# Editing a minibinder against a bacterial P-II family nitrogen regulator

The target is a bacterial P-II family nitrogen regulator.

Target sequence: MAGLSRIEIICDMSKFQTLKRCLSESDLRVGGMTFTQVLGCGIEKGTKEYEVDENYEMELLPKIQVAVVVDSDAVDALTQTLMKELYTGHIGDGKIFVYSLDNVIRIRTGDEGTDAL

Starting binder sequence: GPPVEVEIDEDERIATYVKGEIEIVVEVAESLRYEAVATLRGREFSFSGQLLGADPDDLAADAERVYLFALDVVEEFQNN

Every structure and outcome described here is computed, and none is measured.

## Leu52→Ala/Glu76→Arg/Asn80→Leu

The variant Leu52→Ala/Glu76→Arg/Asn80→Leu comes out behind the starting design in the prediction, with no reliable binding pose. Originally, binder Glu76 forms a salt bridge with target Lys20, binder Asn80 hydrogen-bonds to the backbone of target Ser24, and binder Leu52 makes no steady contact. Arginine may be repelled by the target's Lys20 and Arg21, but the edits cannot be judged separately.

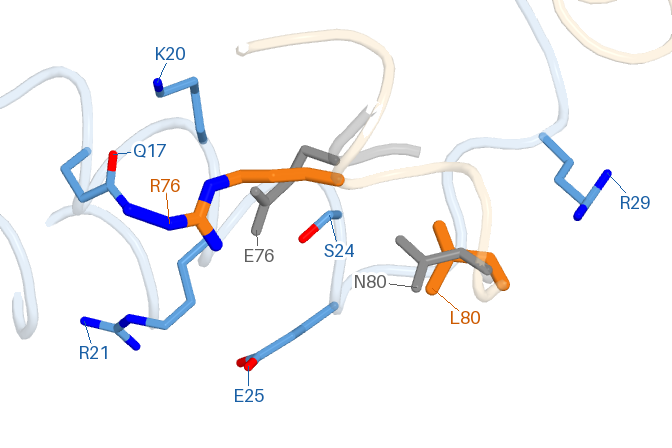
Glu76→Arg and Asn80→Leu near target Lys20, Arg21 and Ser24, with old side chains gray, new ones orange and target residues blue. Here and below, any dashes link polar atoms that lie close in one sampled model; only those that persist from model to model count as bonds in the text.

## Gln50→Pro

Gln50→Pro is superior by the score and becomes the running best. On the binder's fifth strand, glutamine only grazes target Gln37, whereas proline packs against it. The compact ring probably offers a better contact surface while restraining the backbone.

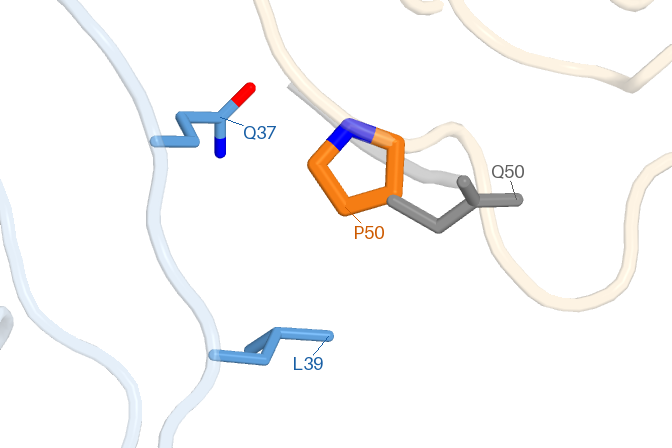
Gln50→Pro beside target Gln37 and Leu39.

## Phe69→Gln

With Phe69→Gln, the design is far less likely to bind, by the model. This phenylalanine on the binder's helix rests against target Met13, Phe16 and Gln37, and without it no dependable complex emerges. A polar amide is presumably a poor substitute on this largely hydrophobic patch.

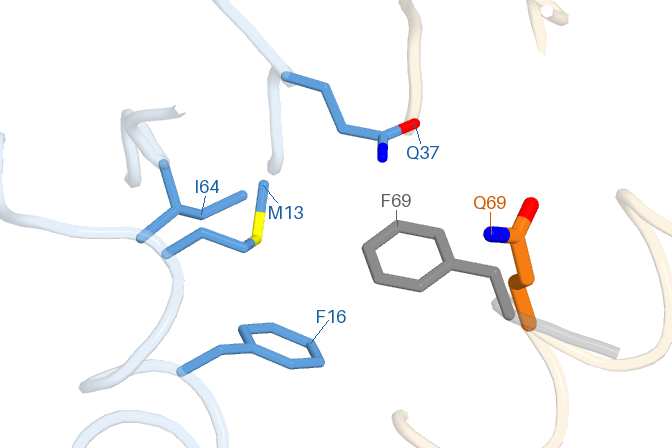
Phe69→Gln among target Met13, Phe16, Gln37 and Ile64.

## Tyr34→Gln

The Tyr34→Gln variant is expected to be a weaker binder than the running best. From the binder's fourth strand, tyrosine packs against and hydrogen-bonds to target Gln37, while glutamine holds no lasting contact. Binder Pro50 also loses target Gln37, and binder Phe69 loses target Met13, suggesting that the ring steadies this end of the interface.

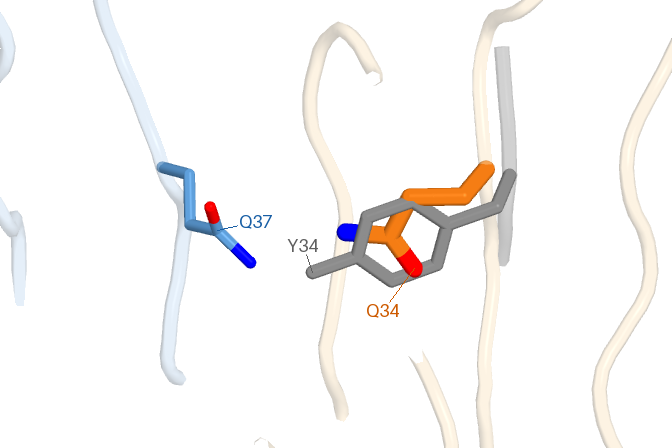
Tyr34→Gln with target Gln37.

## Ser46→Gln

Ser46→Gln comes out about level with the running best in the prediction. Either residue pairs the binder's fifth strand with target Met33 and Phe35 and lies against target Thr34. The pairing uses backbone hydrogen bonds, which probably explains the tolerance.

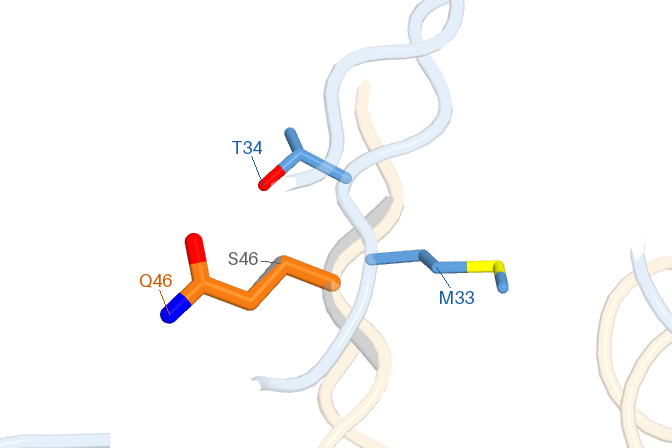
Ser46→Gln alongside target Met33 and Thr34.

## Glu76→Asp

By the score, Glu76→Asp makes little difference, and it is not retained. The shorter helix side chain keeps the salt bridge to target Lys20 but gives up packing against target Lys20, Arg21 and Ser24. That packing appears to contribute little.

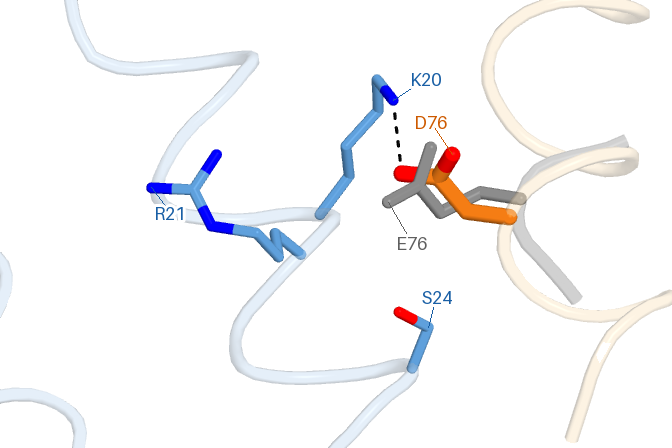
Glu76→Asp near target Lys20, Arg21 and Ser24.

## Glu44→Val

The Glu44→Val variant is about as likely to bind as the running best, by the model, and is set aside. Valine preserves the fifth strand's backbone hydrogen bond to target Met33. Elsewhere, binder Glu76 loses its salt bridge to target Lys20 at no evident cost.

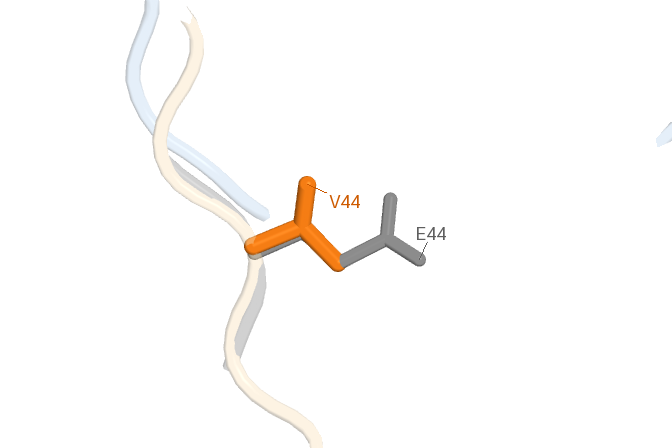
Glu44→Val, with no target residue near enough to draw.

## Arg43→Lys/Phe47→Ile/Glu76→Arg

Together, Arg43→Lys/Phe47→Ile/Glu76→Arg fall far behind in the prediction, and the binder cannot be placed with confidence. In the running best, binder Arg43 brushes target Leu28 and Gly31, binder Phe47 leans on target Phe35, and binder Glu76 pairs with target Lys20. Lost aromatic packing and charge reversal are both plausible causes, though neither is isolated.

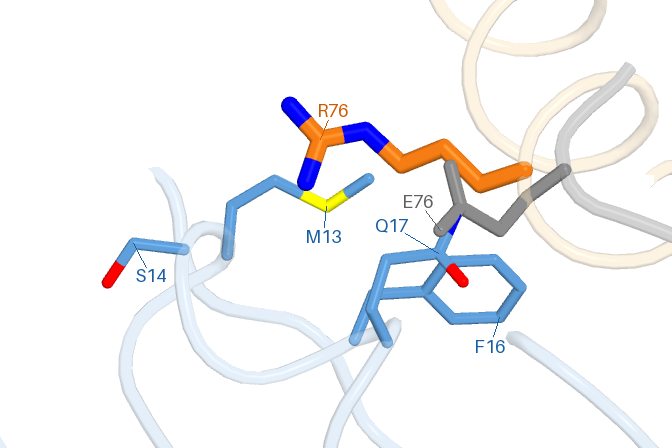
Glu76→Arg with target Met13, Ser14, Phe16 and Gln17, the old binder overlaid on the new pose.

## Arg43→Phe/Asp72→Glu/Phe77→Lys

Arg43→Phe/Asp72→Glu/Phe77→Lys is markedly inferior by the score and yields no trustworthy pose. Beforehand, binder Arg43 scarcely meets the target, binder Asp72 bonds to target Gln17 and Lys20, and binder Phe77 covers target Leu23, Ser24 and Met33. Placing a charged lysine on that mostly nonpolar surface may be costly, although the other edits could contribute.

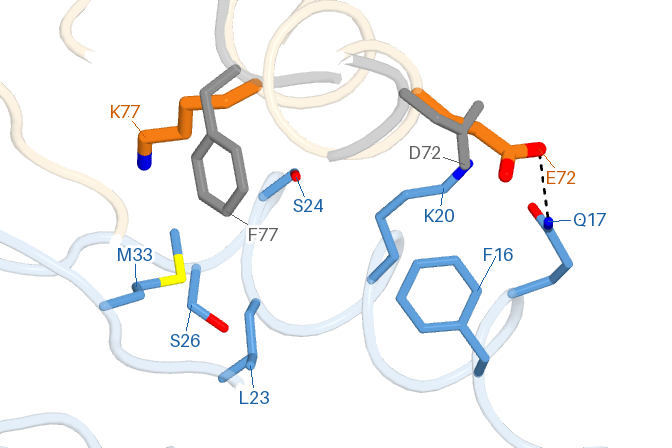
Phe77→Lys and Asp72→Glu near target Gln17, Lys20, Leu23, Ser24 and Met33.

## Phe45→Ala

Phe45→Ala comes out far ahead in the prediction and joins Pro50 in the running best. Alanine on the fifth strand still touches target Met33, as phenylalanine does. Binder Arg43 gains packing against target Arg29 and Val30, despite bringing like charges together. Meanwhile, binder Glu44 loses its backbone bond to target Met33, binder Ser46 its packing against target Thr34, and binder Glu76 its salt bridge to target Lys20.

These exchanges alone do not explain so large a gain. One interpretation is that removing the bulky ring lets the binder settle into a better fit.

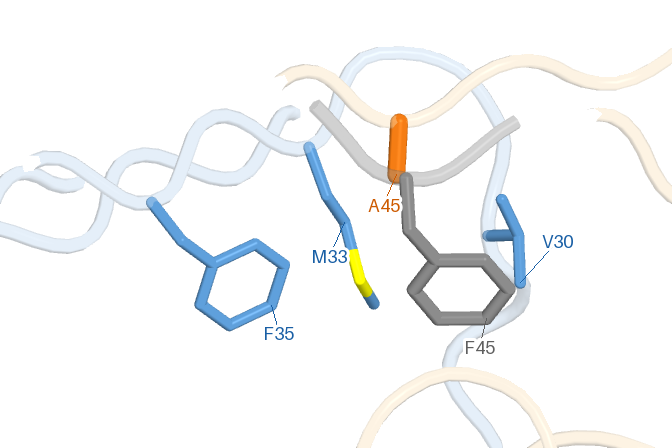
Phe45→Ala beside target Val30, Met33 and Phe35.

## Ile14→Thr/Ser46→Glu/Val73→Thr

The Ile14→Thr/Ser46→Glu/Val73→Thr variant is expected to be a stronger binder, and all three edits enter the running best. Binder position 14, on the second strand, has no steady target contact before or after, and binder Glu46 keeps the backbone pairing with target Met33 and Phe35. On the binder's helix, Thr73 retains valine's contacts with target Phe16 and Phe35 and adds target Lys20.

Binder Glu44 also gains a salt bridge to target Arg106. Threonine may suit a boundary between aromatic and charged residues, but no single edit can take the credit.

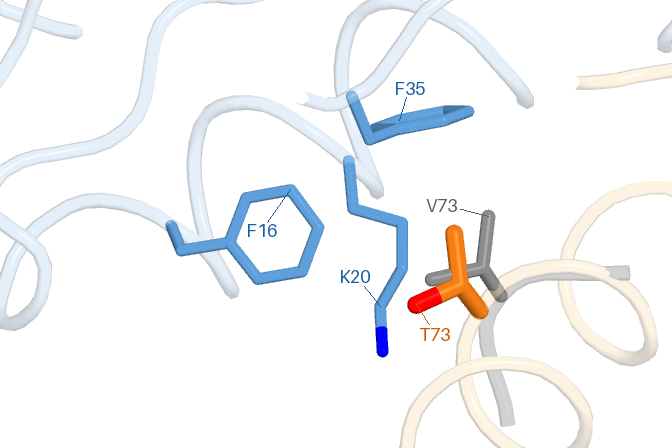
Val73→Thr among target Phe16, Lys20 and Phe35.

## Arg43→Met/Phe69→Tyr/Phe77→Arg

By the model, Arg43→Met/Phe69→Tyr/Phe77→Arg is much less likely to bind, and its placement is uncertain. In the running best, binder Arg43 lies along target Arg29, Val30 and Gly31, and binder Phe69 covers target Met13, Phe16 and Gln37. Binder Phe77 now nestles among target Lys20, Leu23, Ser24, Leu28, Val30 and Met33. A charge seems ill suited to that pocket, though the accompanying edits again obscure the cause.

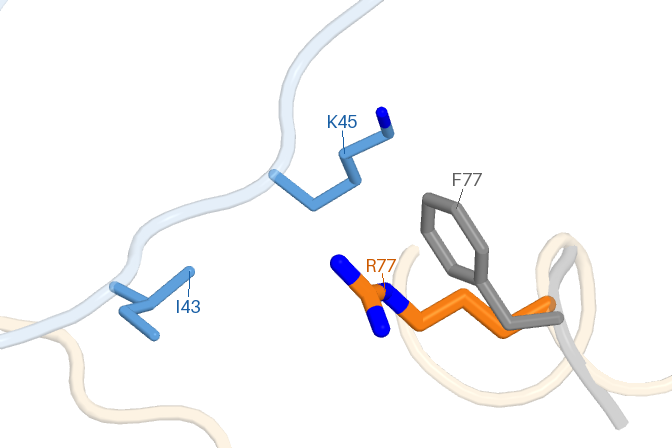
Phe77→Arg with target Ile43 and Lys45, the old binder superimposed on the new pose.

## Asn80→Leu

Asn80→Leu alone is far inferior by the score. The binder's terminal asparagine hydrogen-bonds to the backbone of target Ser24 and Leu28 and rests on target Asp27. Leucine's side chain cannot form such bonds, which may be why no convincing pose remains.

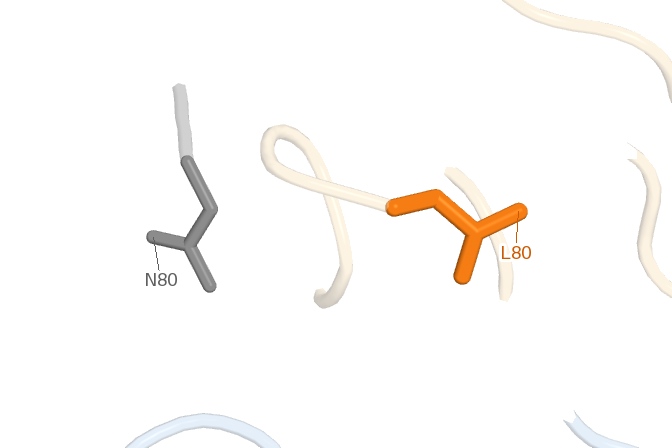
Asn80→Leu, with the old binder laid over the new pose and no target residue within drawing range.

## Ser48→Gly

The prediction puts Ser48→Gly far behind the running best. Glycine keeps the fifth strand's backbone bonds to target Phe35 and Gln37, so local contacts do not explain the drop. Farther away, binder Glu44 loses target Arg106, binder Glu76 its hydrogen bond to target Ser24, and binder Phe77 its contact with target Lys20. Glycine's flexibility may loosen the strand and disturb the wider fit.

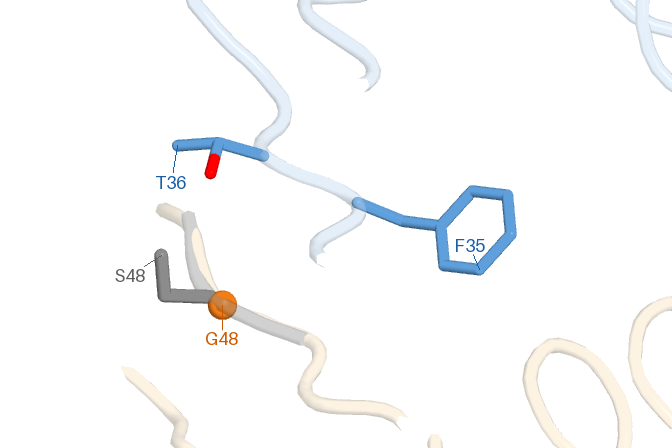
Ser48→Gly alongside target Phe35 and Thr36.

## Asn80→Gln

Asn80→Gln is expected to give a much weaker binder. Glutamine only skims target Ser24 and Leu28, where asparagine bonds to their backbone. Binder Glu44 also loses target Arg106, binder Val74 loses target Val30, and binder Glu76 loses its hydrogen bond to target Ser24. Taken with the leucine result, this suggests that the position needs both a polar group and asparagine's shorter reach.

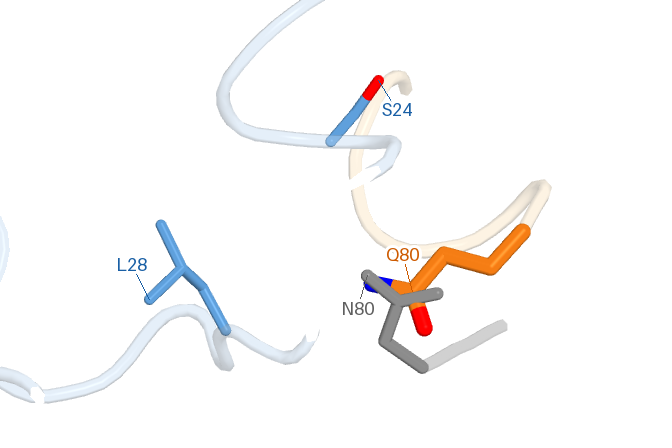
Asn80→Gln near target Ser24 and Leu28, the old binder overlaid on the new pose.

## Glu44→Tyr

Glu44→Tyr leaves the design far less likely to bind, by the model, with no well-defined complex. In the running best, binder Glu44 pairs with the backbone of target Gly32 and forms salt bridges with target Arg106 and Arg108, which neutral tyrosine cannot replace. The earlier tolerance of valine probably reflects the absence of those bridges at that stage.

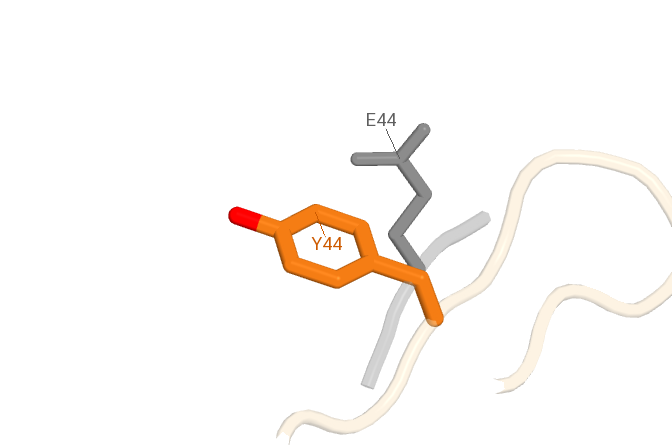
Glu44→Tyr, with the old binder superimposed on the new pose and no target residue close enough to show.

## Leu40→Lys

By the score, Leu40→Lys is greatly inferior to the running best. Leucine on the binder's fourth strand makes only glancing contact with target Val30, yet the lysine variant has no reliable pose. So slight a contact hardly explains the result, although a charge might be unwelcome beside that valine or within the binder's own fold.

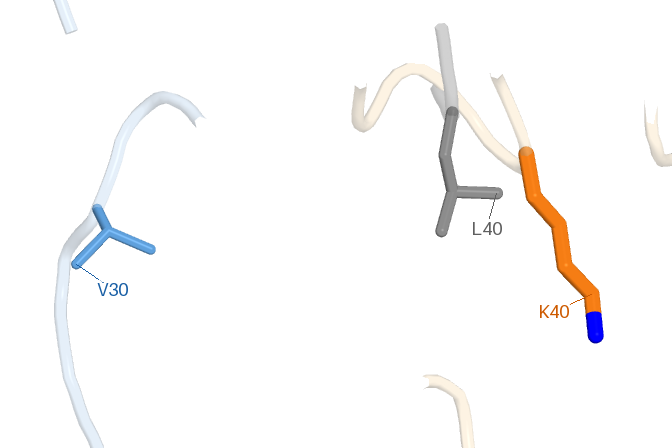
Leu40→Lys beside target Val30.

## Glu44→Arg/Asp72→Val/Asn80→Ile

Glu44→Arg/Asp72→Val/Asn80→Ile comes out far behind in the prediction and lacks a credible pose. Binder Glu44's attraction to target Arg106 and Arg108 becomes potential repulsion, while valine cannot keep binder Asp72's salt bridge to target Lys20. Isoleucine lacks the amide with which binder Asn80 engages target Ser24 and Leu28. Any of these losses could contribute.

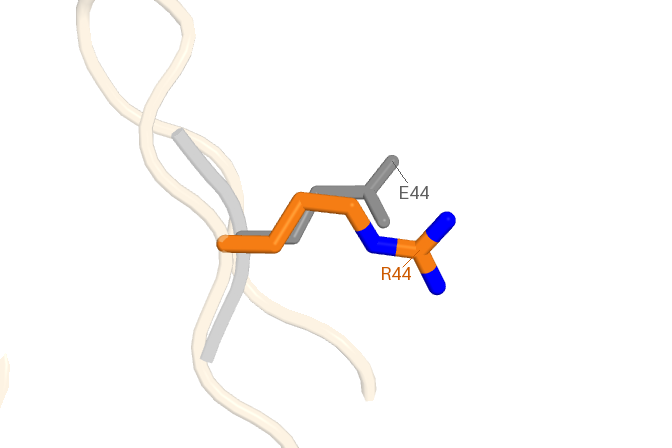
Glu44→Arg, with the old binder laid over the new pose and no target residue near enough to draw.

## The overall best design

The overall best carries Ile14→Thr/Phe45→Ala/Ser46→Glu/Gln50→Pro/Val73→Thr. It comes out far ahead of the starting design in the prediction, with a confidently modelled interface.

Final binder sequence: GPPVEVEIDEDERTATYVKGEIEIVVEVAESLRYEAVATLRGREAEFSGPLLGADPDDLAADAERVYLFALDTVEEFQNN

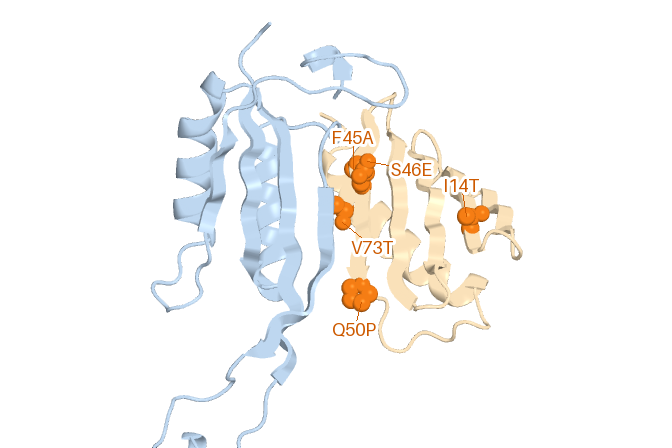
The whole final complex, with the target pale blue, the binder pale orange and side chains that differ from the start as orange spheres.

## What this target wants from a binder

The predictions favor a binder strand that pairs with the target backbone from Gly32 to Gln37, with a helix packed alongside. On that strand, they prefer a small alanine to phenylalanine at position 45, serine to glycine at 48, and proline to glutamine at 50. Position 46 accepts several polar side chains, and in the final arrangement Glu44 supplies a negative charge for target Arg106 and Arg108. From the neighboring strand, binder Tyr34 offers a ring and a hydrogen bond to target Gln37.

On the binder's helix, the favored design places Phe69 against target Met13 and Phe16, and Phe77 among target Leu23, Leu28, Val30 and Met33. Binder Asp72 and Thr73 meet target Lys20, although the evidence for positions 72, 73 and 77 comes only from combined edits. At the binder's terminus, the predictions strongly favor Asn80, which bonds to the backbone of target Ser24 and Leu28.

By the model, the changes to avoid in the binder are glutamine in place of the rings at 34 and 69, glycine at 48, lysine at 40, removal of the acid at 44 once it meets the target's arginines, and a longer or nonpolar side chain at 80. Positive charges at 76 and 77 are also suspect, though neither is tested alone.